# Shaping a helical minibinder against a Novosphingobium protein

The target is a DUF1311 domain-containing protein from an unclassified Novosphingobium, and the sequence used here may be just one domain of it.

Target sequence: MASALCLAASPAMAQSVTDAQANQMLADMNSSAFDFCTDSDKSKDRAPIEQYNACQTALAELAQTRRNNPGASAGQKEVYAFYEAAVEMGNTYAMLRVDEAPTARVCGNIEKQWVMANRANPNVVGPELRGAQDSTREAVRPLVKLCREKFAAPAGAIAI

The binding site is mostly helical, with a short loop at one edge, and mixes hydrophobic, polar and charged side chains. Facing it is an 85-residue minibinder with three helices.

Starting binder: DELAEAFIVIKRLAAEKIREAKEKGNFNIEIAQKIFEEVKEELEEVEKNSEGLDEESKKIVKEALKIMKFNGMFVFLTLALEDML

Backbone model:
Amino acid sequence: MASALCLAASPAMAQSVTDAQANQMLADMNSSAFDFCTDSDKSKDRAPIEQYNACQTALAELAQTRRNNPGASAGQKEVYAFYEAAVEMGNTYAMLRVDEAPTARVCGNIEKQWVMANRANPNVVGPELRGAQDSTREAVRPLVKLCREKFAAPAGAIAI
Amino acid sequence: DELAEAFIVIKRLAAEKIREAKEKGNFNIEIAQKIFEEVKEELEEVEKNSEGLDEESKKIVKEALKIMKFNGMFVFLTLALEDML
Repeated sequence: MASALCLAASPAMAQSVTDAQANQMLADMNSSAFDFCTDSDKSKDRAPIEQYNACQTALAELAQTRRNNPGASAGQKEVYAFYEAAVEMGNTYAMLRVDEAPTARVCGNIEKQWVMANRANPNVVGPELRGAQDSTREAVRPLVKLCREKFAAPAGAIAI
Repeated sequence: DELAEAFIVIKRLAAEKIREAKEKGNFNIEIAQKIFEEVKEELEEVEKNSEGLDEESKKIVKEALKIMKFNGMFVFLTLALEDML
């Protein structure tokens, strides 16, 4: 069975990543910018603008990583999306720290995270990353609800 | 299901602390961060002392700690926004 799957590897199997593969990719992509953007213990003692800048640097690093892997499998693309979602969470937090209020840009970024969470593909990742996708979606849901009490939903908004 | 219960546990642990801070006029982003860290510490203590819990409760506590570790800034944002909006 396993040998036949390897020899006859379907596009779906060639497109998936295991949790071990995802963890290795995330470890390889880890950087001080990513940590200062996304890790609350590391970001809390830094000025909000420093966290925001770290998030922008992490996004630029991701863009370079994507350019260096134009043939990325669906599973690899999903790991990139998970990394991006983490960075955007840090970005939203930094914006809230700067604005000191749930402004239109804070809530605009929360809507972006809602789109990302709802577009996550559980079928090309392992159980740990799938659990993280589910957890992220449920964490974003109440934020979207709060934002839509103050701001009109964007065009084409995904239901809560 | 366990995910939904885990979020409920986190919000319950935070709710009284948030209410007290708001009544004193002290609620701000820095206080929300302190409350987040206190909830995390309380959950870690519950997990450490979990031998008396049934299996469902142990799973809920473990899930809540995963949320605090992997989606911590989302939890913090929820705590802050509920009280700033």

All structures and effects on binding described here come from computer prediction, not laboratory measurement. A script chooses the substitutions, and each variant is built on and compared with the running best, initially the starting binder.

## Ile67→Lys and Leu85→Arg

What do positive charges do in the binder's third helix and at its tip?

Result: The pair is predicted to be very harmful. Ile67 only grazes the target's Ser135, while Leu85 rests against target Pro102, Leu146 and Lys150. Arginine there might be repelled by Lys150, but the variant has no reliable pose in which to check this.

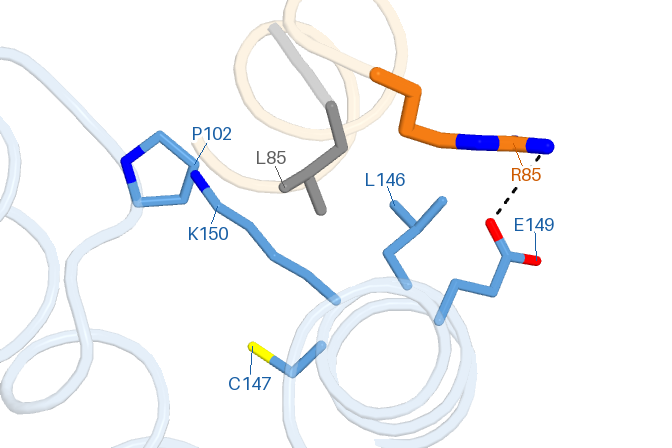
Leu85→Arg near target Pro102, Leu146 and Lys150, with the old side chain gray, the new one orange and target residues blue. Each close-up shows one of several predicted models, with close polar atoms joined by dashes; the text counts only contacts that most of the models share.

## Phe74→Ile, Phe76→Tyr and Leu77→Met

How does reshaping the middle of the third helix fare?

Result: The calculation disfavors it. Phe74 normally nestles among target Met89, Gln113, Thr136, Ala139, Val140 and Leu143, while Phe76 and Leu77 both meet target Tyr93. The smaller, branched isoleucine may fill the ring's space poorly, though no dependable pose emerges and the blame cannot be divided.

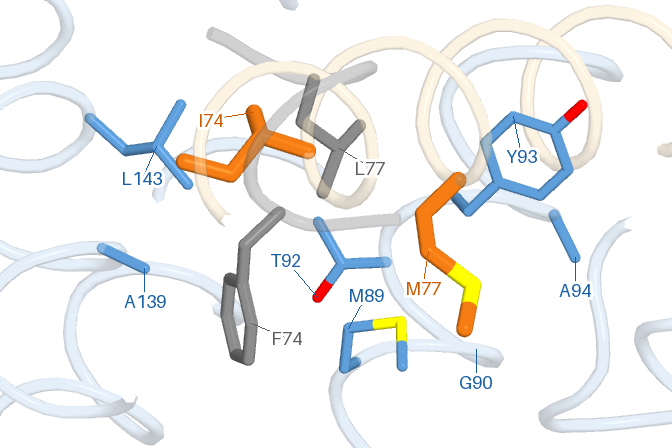
Phe74→Ile and Leu77→Met, laid onto the earlier pose, near target Met89, Tyr93 and Leu143.

## Phe7→Leu, Gln33→Lys and Glu82→Gln

What comes of one substitution in each helix?

Result: This set is predicted to be harmful. In the running best, Phe7 lies against target Glu138 and Ala139, Gln33 hydrogen-bonds to target Tyr93, and Glu82 touches target Leu146. The variant cannot be placed with confidence, so the fate of those contacts is unknown.

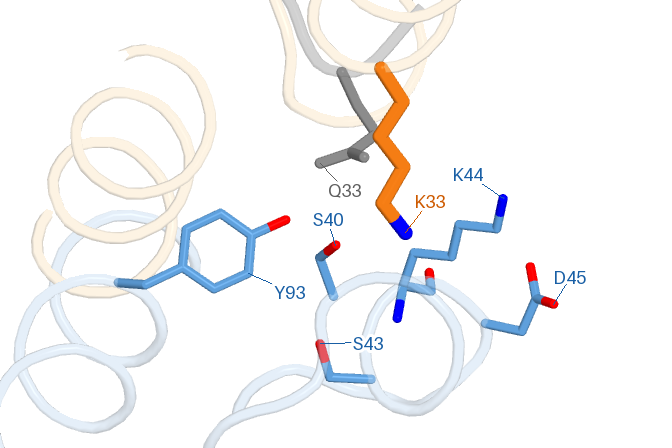
Gln33→Lys, laid onto the earlier pose, near target Lys44 and Tyr93.

## Leu3→Glu, Ile29→Pro and Glu37→Lys

And two charge changes plus a proline in the first and second helices?

Result: The variant is disfavored by the calculation, and its pose is uncertain. Lys37 would remove a like-charge pairing with target Asp41, but Glu3 could create another with target Glu138. Proline also replaces an isoleucine that leans on target Leu96 and Arg97, and may disturb the helix.

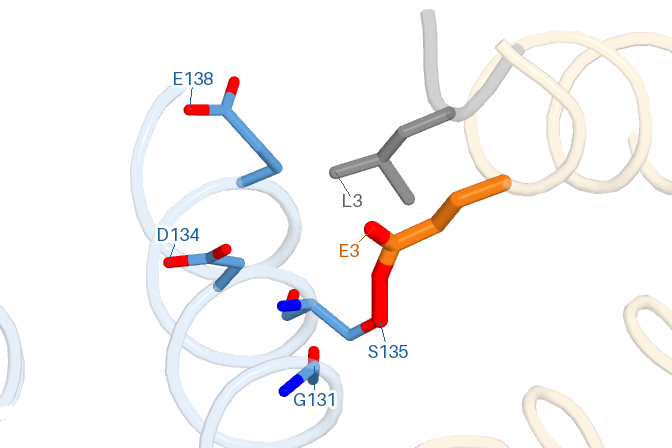
Leu3→Glu near target Asp134, Ser135 and Glu138.

## Ile31→Lys, Phe76→Leu and Leu77→Ala

What follows from a lysine in the second helix and smaller side chains in the third?

Result: Together they are predicted to be very helpful, and all three enter the running best. Position 31 makes no lasting target contact as either residue. Leu76 still meets target Tyr93, while Ala77 keeps target Leu143 but gives up Thr92 and Tyr93.

Elsewhere, binder Phe36 reaches target Ser40 and binder Met73 reaches target Gly90. Less bulk may let the helix settle more comfortably, although no single substitution can claim the gain.

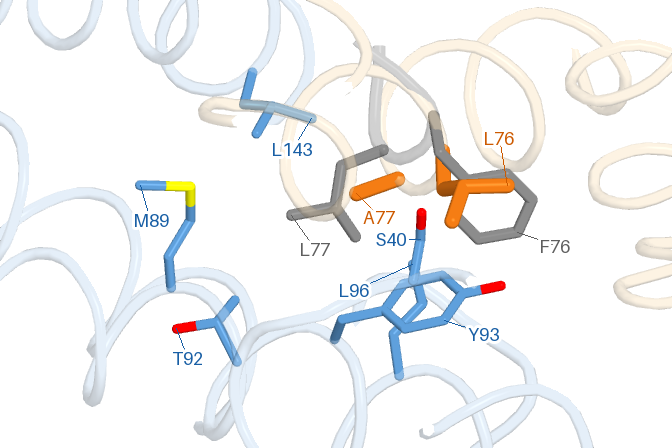
Leu77→Ala and Phe76→Leu near target Thr92, Tyr93 and Leu143.

## Phe36→Tyr, Met73→Pro and Ala77→Leu

How do an added hydroxyl, a proline and a restored leucine combine?

Result: The calculation strongly disfavors them. Tyr36 only brushes target Ser40, and Pro73 keeps target Met89 while losing Ser40, Gly90 and Tyr93. Leu77 spreads across target Thr92, Tyr93, Leu96 and Leu143, yet binder Thr78 leaves target Pro142. The leucine may be propping the helix away from the surface.

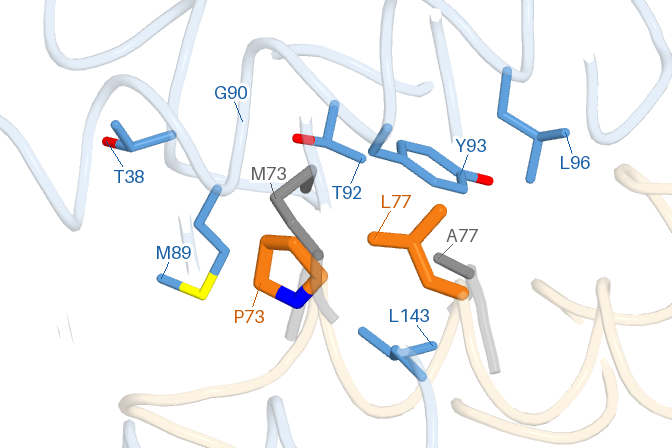
Met73→Pro and Ala77→Leu near target Met89, Tyr93 and Leu143.

## Asn71→Thr

Does it matter which small polar residue sits here in the third helix?

Result: Threonine is predicted to be very harmful. Asn71 hydrogen-bonds to target Ser135 and Thr136, whereas Thr71 merely touches target Met89, Ser135 and Ala139. Its hydroxyl apparently cannot match the reach and geometry of the amide. With nothing else changed, the lost bonds are the likely cause.

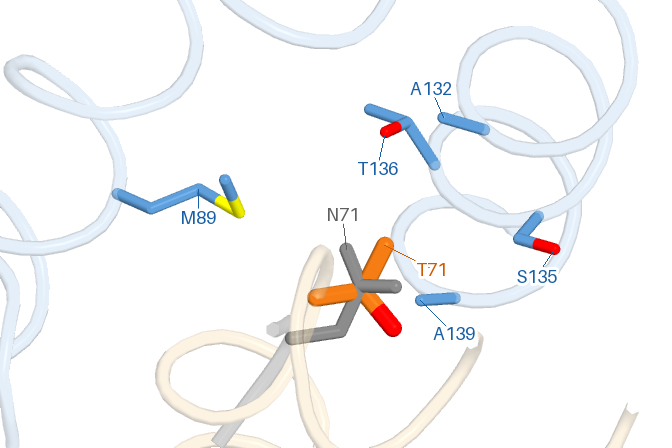
Asn71→Thr near target Ser135, Thr136 and Ala139.

## Met73→Pro

What does this proline do alone?

Result: It is favored by the calculation and joins the running best. Pro73 sits against target Met89 and Gly90, giving up methionine's contacts with Ser40 and Tyr93. Nearby, binder Asn71 gains packing against target Met89 and Ser135, and binder Phe74 reaches target Thr92.

Proline often strains a helix, but here its compact ring may allow a closer fit. The earlier setback therefore seems to involve Tyr36, Leu77 or their combination with the proline.

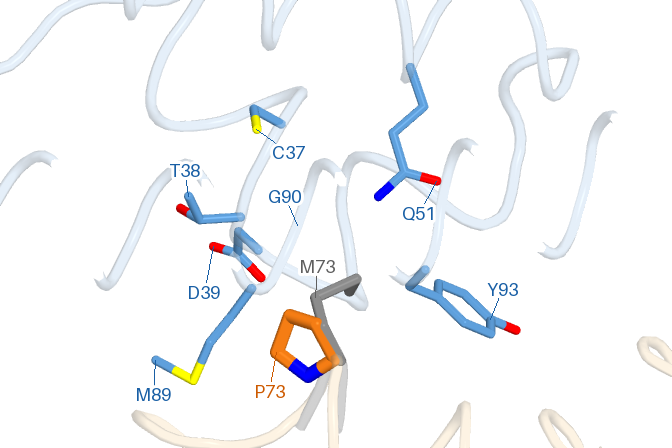
Met73→Pro near target Met89, Gly90 and Tyr93.

## Leu3→Tyr, Asn71→Gln and Phe74→Met

What happens with a new ring in the first helix and more flexible side chains in the third?

Result: The combination is predicted to be harmful. Gln71, one carbon longer than asparagine, loses the hydrogen bonds to target Ser135 and Thr136. Met74 retains target Met89, Ala139 and Leu143 but not Thr92, Gln113 or Val140. Tyr3 bonds to the backbone of target Ser135, and binder Glu37 forms a salt bridge with target Lys44, but these peripheral gains apparently cannot offset a looser center.

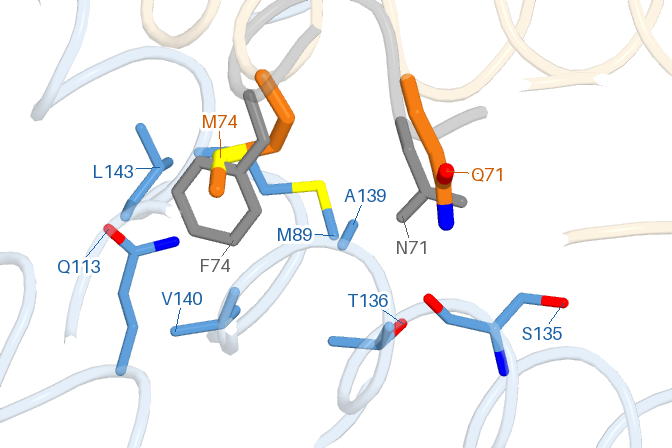
Phe74→Met and Asn71→Gln near target Met89, Ser135, Thr136 and Leu143.

## Gln33→Met

How does the second helix take a nonpolar side chain of similar length?

Result: The calculation strongly disfavors the swap. Glutamine's hydrogen bond to target Tyr93 gives way to methionine lying against target Lys44, Tyr93 and Arg97. The lost bond may matter in this setting, but the contacts alone do not explain so large a drop.

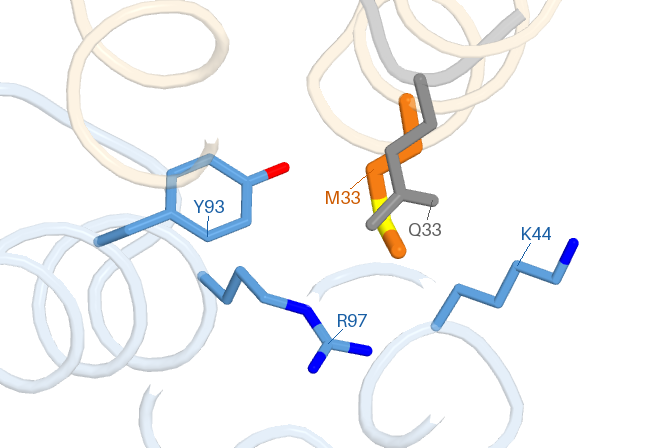
Gln33→Met near target Lys44, Tyr93 and Arg97.

## Phe7→Tyr and Gln33→Phe

What about a hydroxyl on the first helix and an aromatic ring on the second?

Result: A large harmful effect is predicted, with no trustworthy pose. Phe33 cannot make glutamine's hydrogen bond to target Tyr93, and Tyr7 adds a polar group to a ring that rested on target Glu138 and Ala139. Either could be responsible.

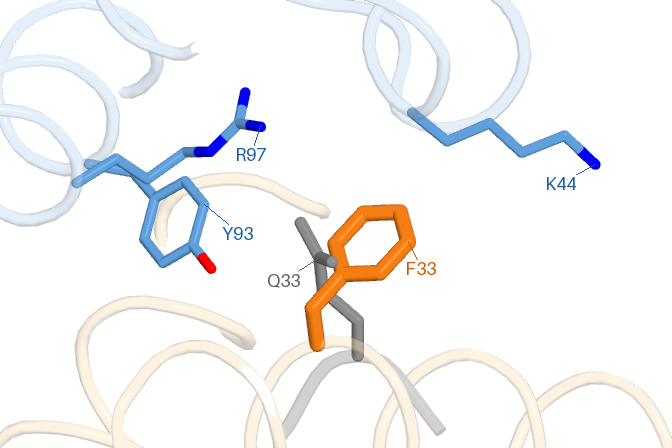
Gln33→Phe near target Lys44, Tyr93 and Arg97.

## Gln33→Met and Asp83→Ala

How does the methionine fare with one less acid near the binder's end?

Result: This pair is predicted to be helpful, and both pass into the running best. Met33 rests on target Tyr93, while position 83 has no stable target contact before or after. Binder Leu81 gains target Leu143, Met84 gains target Leu96, and Phe7 gains target Ser135.

Only Ala83 separates this variant from Gln33→Met alone, so it accounts for the reversal, apparently indirectly. Alanine suits helices better than aspartate and may steady the end of this one. The hydrogen bond to target Tyr93 evidently is not indispensable.

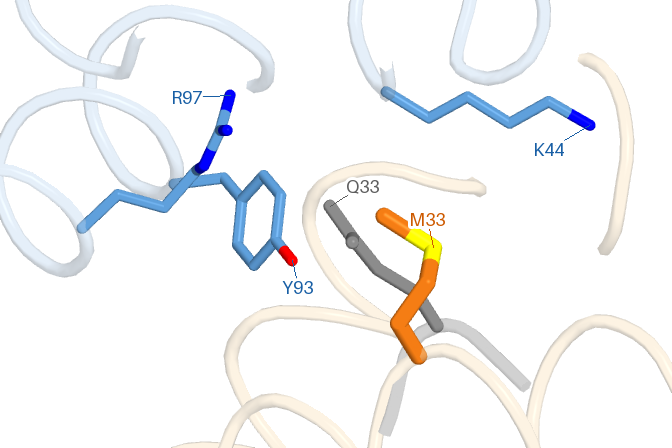
Gln33→Met near target Lys44, Tyr93 and Arg97.

## Phe7→Arg, Met33→Ile and Pro73→Ser

What do two hydrogen-bonding side chains and a branched one bring?

Result: They are strongly disfavored by the calculation. Arg7 bonds to target Ser135 but leaves Ala139, and Ser73 bonds to the backbone of target Thr38 but leaves Gly90. Ile33 hardly reaches target Tyr93. Meanwhile, binder Asn71 loses its bond to target Thr136 and some packing, suggesting that the new bonds come at the expense of the central fit.

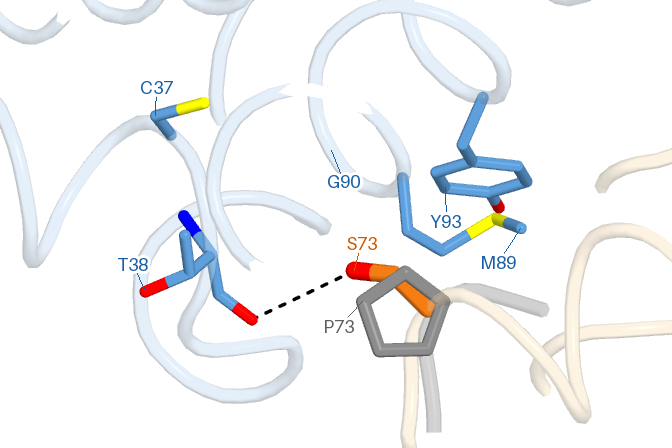
Pro73→Ser near target Thr38, Met89 and Gly90.

## Met33→Arg, Phe70→Glu and Thr78→Leu

What is the effect of two new charges and a larger hydrophobic residue?

Result: The prediction is a very harmful one. Phe70 covers target Phe82, Met89 and Ala132, a nonpolar patch ill suited to a carboxylate, and Glu70 makes no lasting contact. Arg33 moves from target Tyr93 to Lys44, while Leu78 keeps target Pro142 and adds Leu143. The binder shifts, and its Lys40 loses a salt bridge with target Asp41.

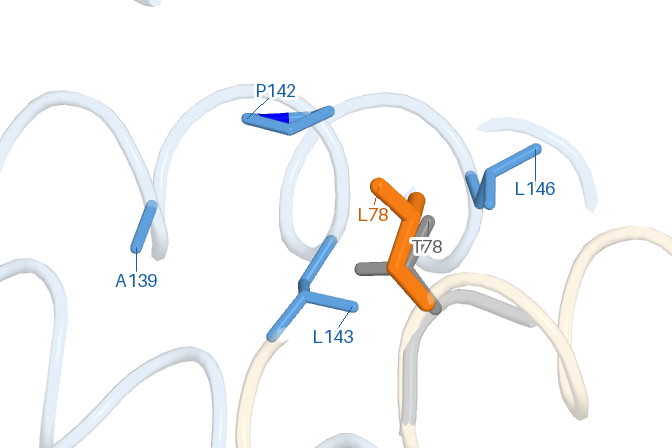
Thr78→Leu near target Pro142 and Leu143.

## Pro73→Glu, Phe74→Trp and Leu76→His

How does the third helix respond to an acid, a bigger ring and a histidine?

Result: The calculation weighs heavily against them. The binder moves, carrying Trp74 to a different patch that includes target Leu96, Pro102, Ile110 and Leu146. Glu73 trades target Met89 and Gly90 for Leu146, and His76 lets go of target Tyr93. Tryptophan may be too large for phenylalanine's place, though its companions could also drive the shift.

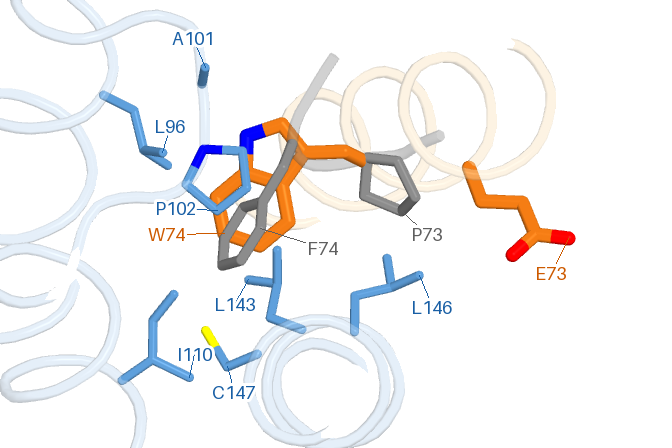
Phe74→Trp and Pro73→Glu near target Leu96, Pro102 and Leu146, with the old binder laid onto the new pose.

## Asn71→Thr

Does threonine behave differently now that Pro73, Met33 and Ala83 are in place?

Result: Once more it is predicted to be very harmful, this time leaving no convincing pose. Asparagine's hydrogen bonds to target Ser135 and Thr136 appear important in both backgrounds.

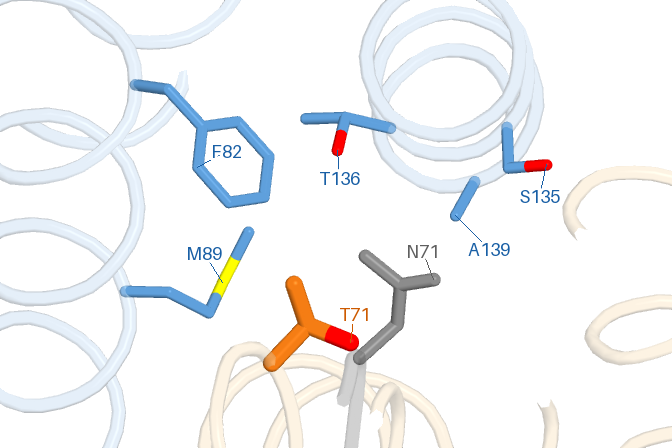
Asn71→Thr near target Met89, Ser135 and Thr136.

## What this target wants from a binder

The overall best design carries Ile31→Lys, Gln33→Met, Met73→Pro, Phe76→Leu, Leu77→Ala and Asp83→Ala. The calculation strongly favors it over the start and models its interface with confidence.

Final binder: DELAEAFIVIKRLAAEKIREAKEKGNFNIEKAMKIFEEVKEELEEVEKNSEGLDEESKKIVKEALKIMKFNGPFVLATLALEAML

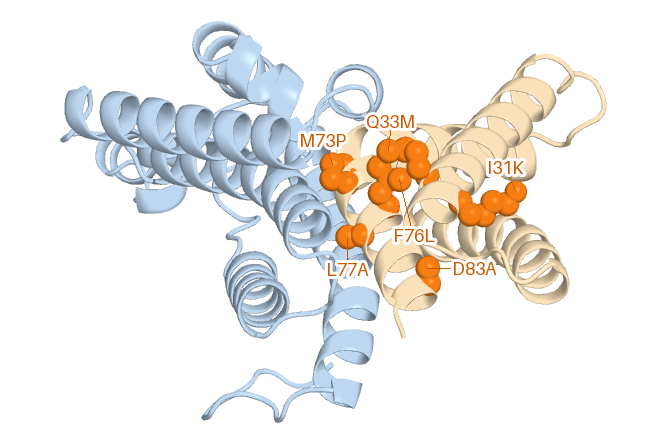
The final complex, with the target pale blue, the binder pale orange and side chains that differ from the start as orange spheres.

The binder's third helix carries most of the interface, and the clearest predicted preference is asparagine at 71, bonding to target Ser135 and Thr136. The predictions also favor keeping Phe70 over target Phe82 and Phe74 between target Met89 and Leu143, although neither is tested alone.

Around these, they favor compact side chains: proline at 73 and, as part of a group, leucine at 76 and alanine at 77. Binder Leu81, Met84 and Leu85 extend the hydrophobic contact across target Leu96, Pro102 and Leu146. From the other helices, Phe7 covers target Ala139 and Met33 meets target Tyr93, with the methionine favored only alongside Ala83.

The predictions argue against replacing Asn71 and, more tentatively, against resizing Phe74, adding bulk at 77 or putting charges on nonpolar contact positions. Extra hydrogen bonds at the edges bring no net predicted benefit in variants whose central fit loosens.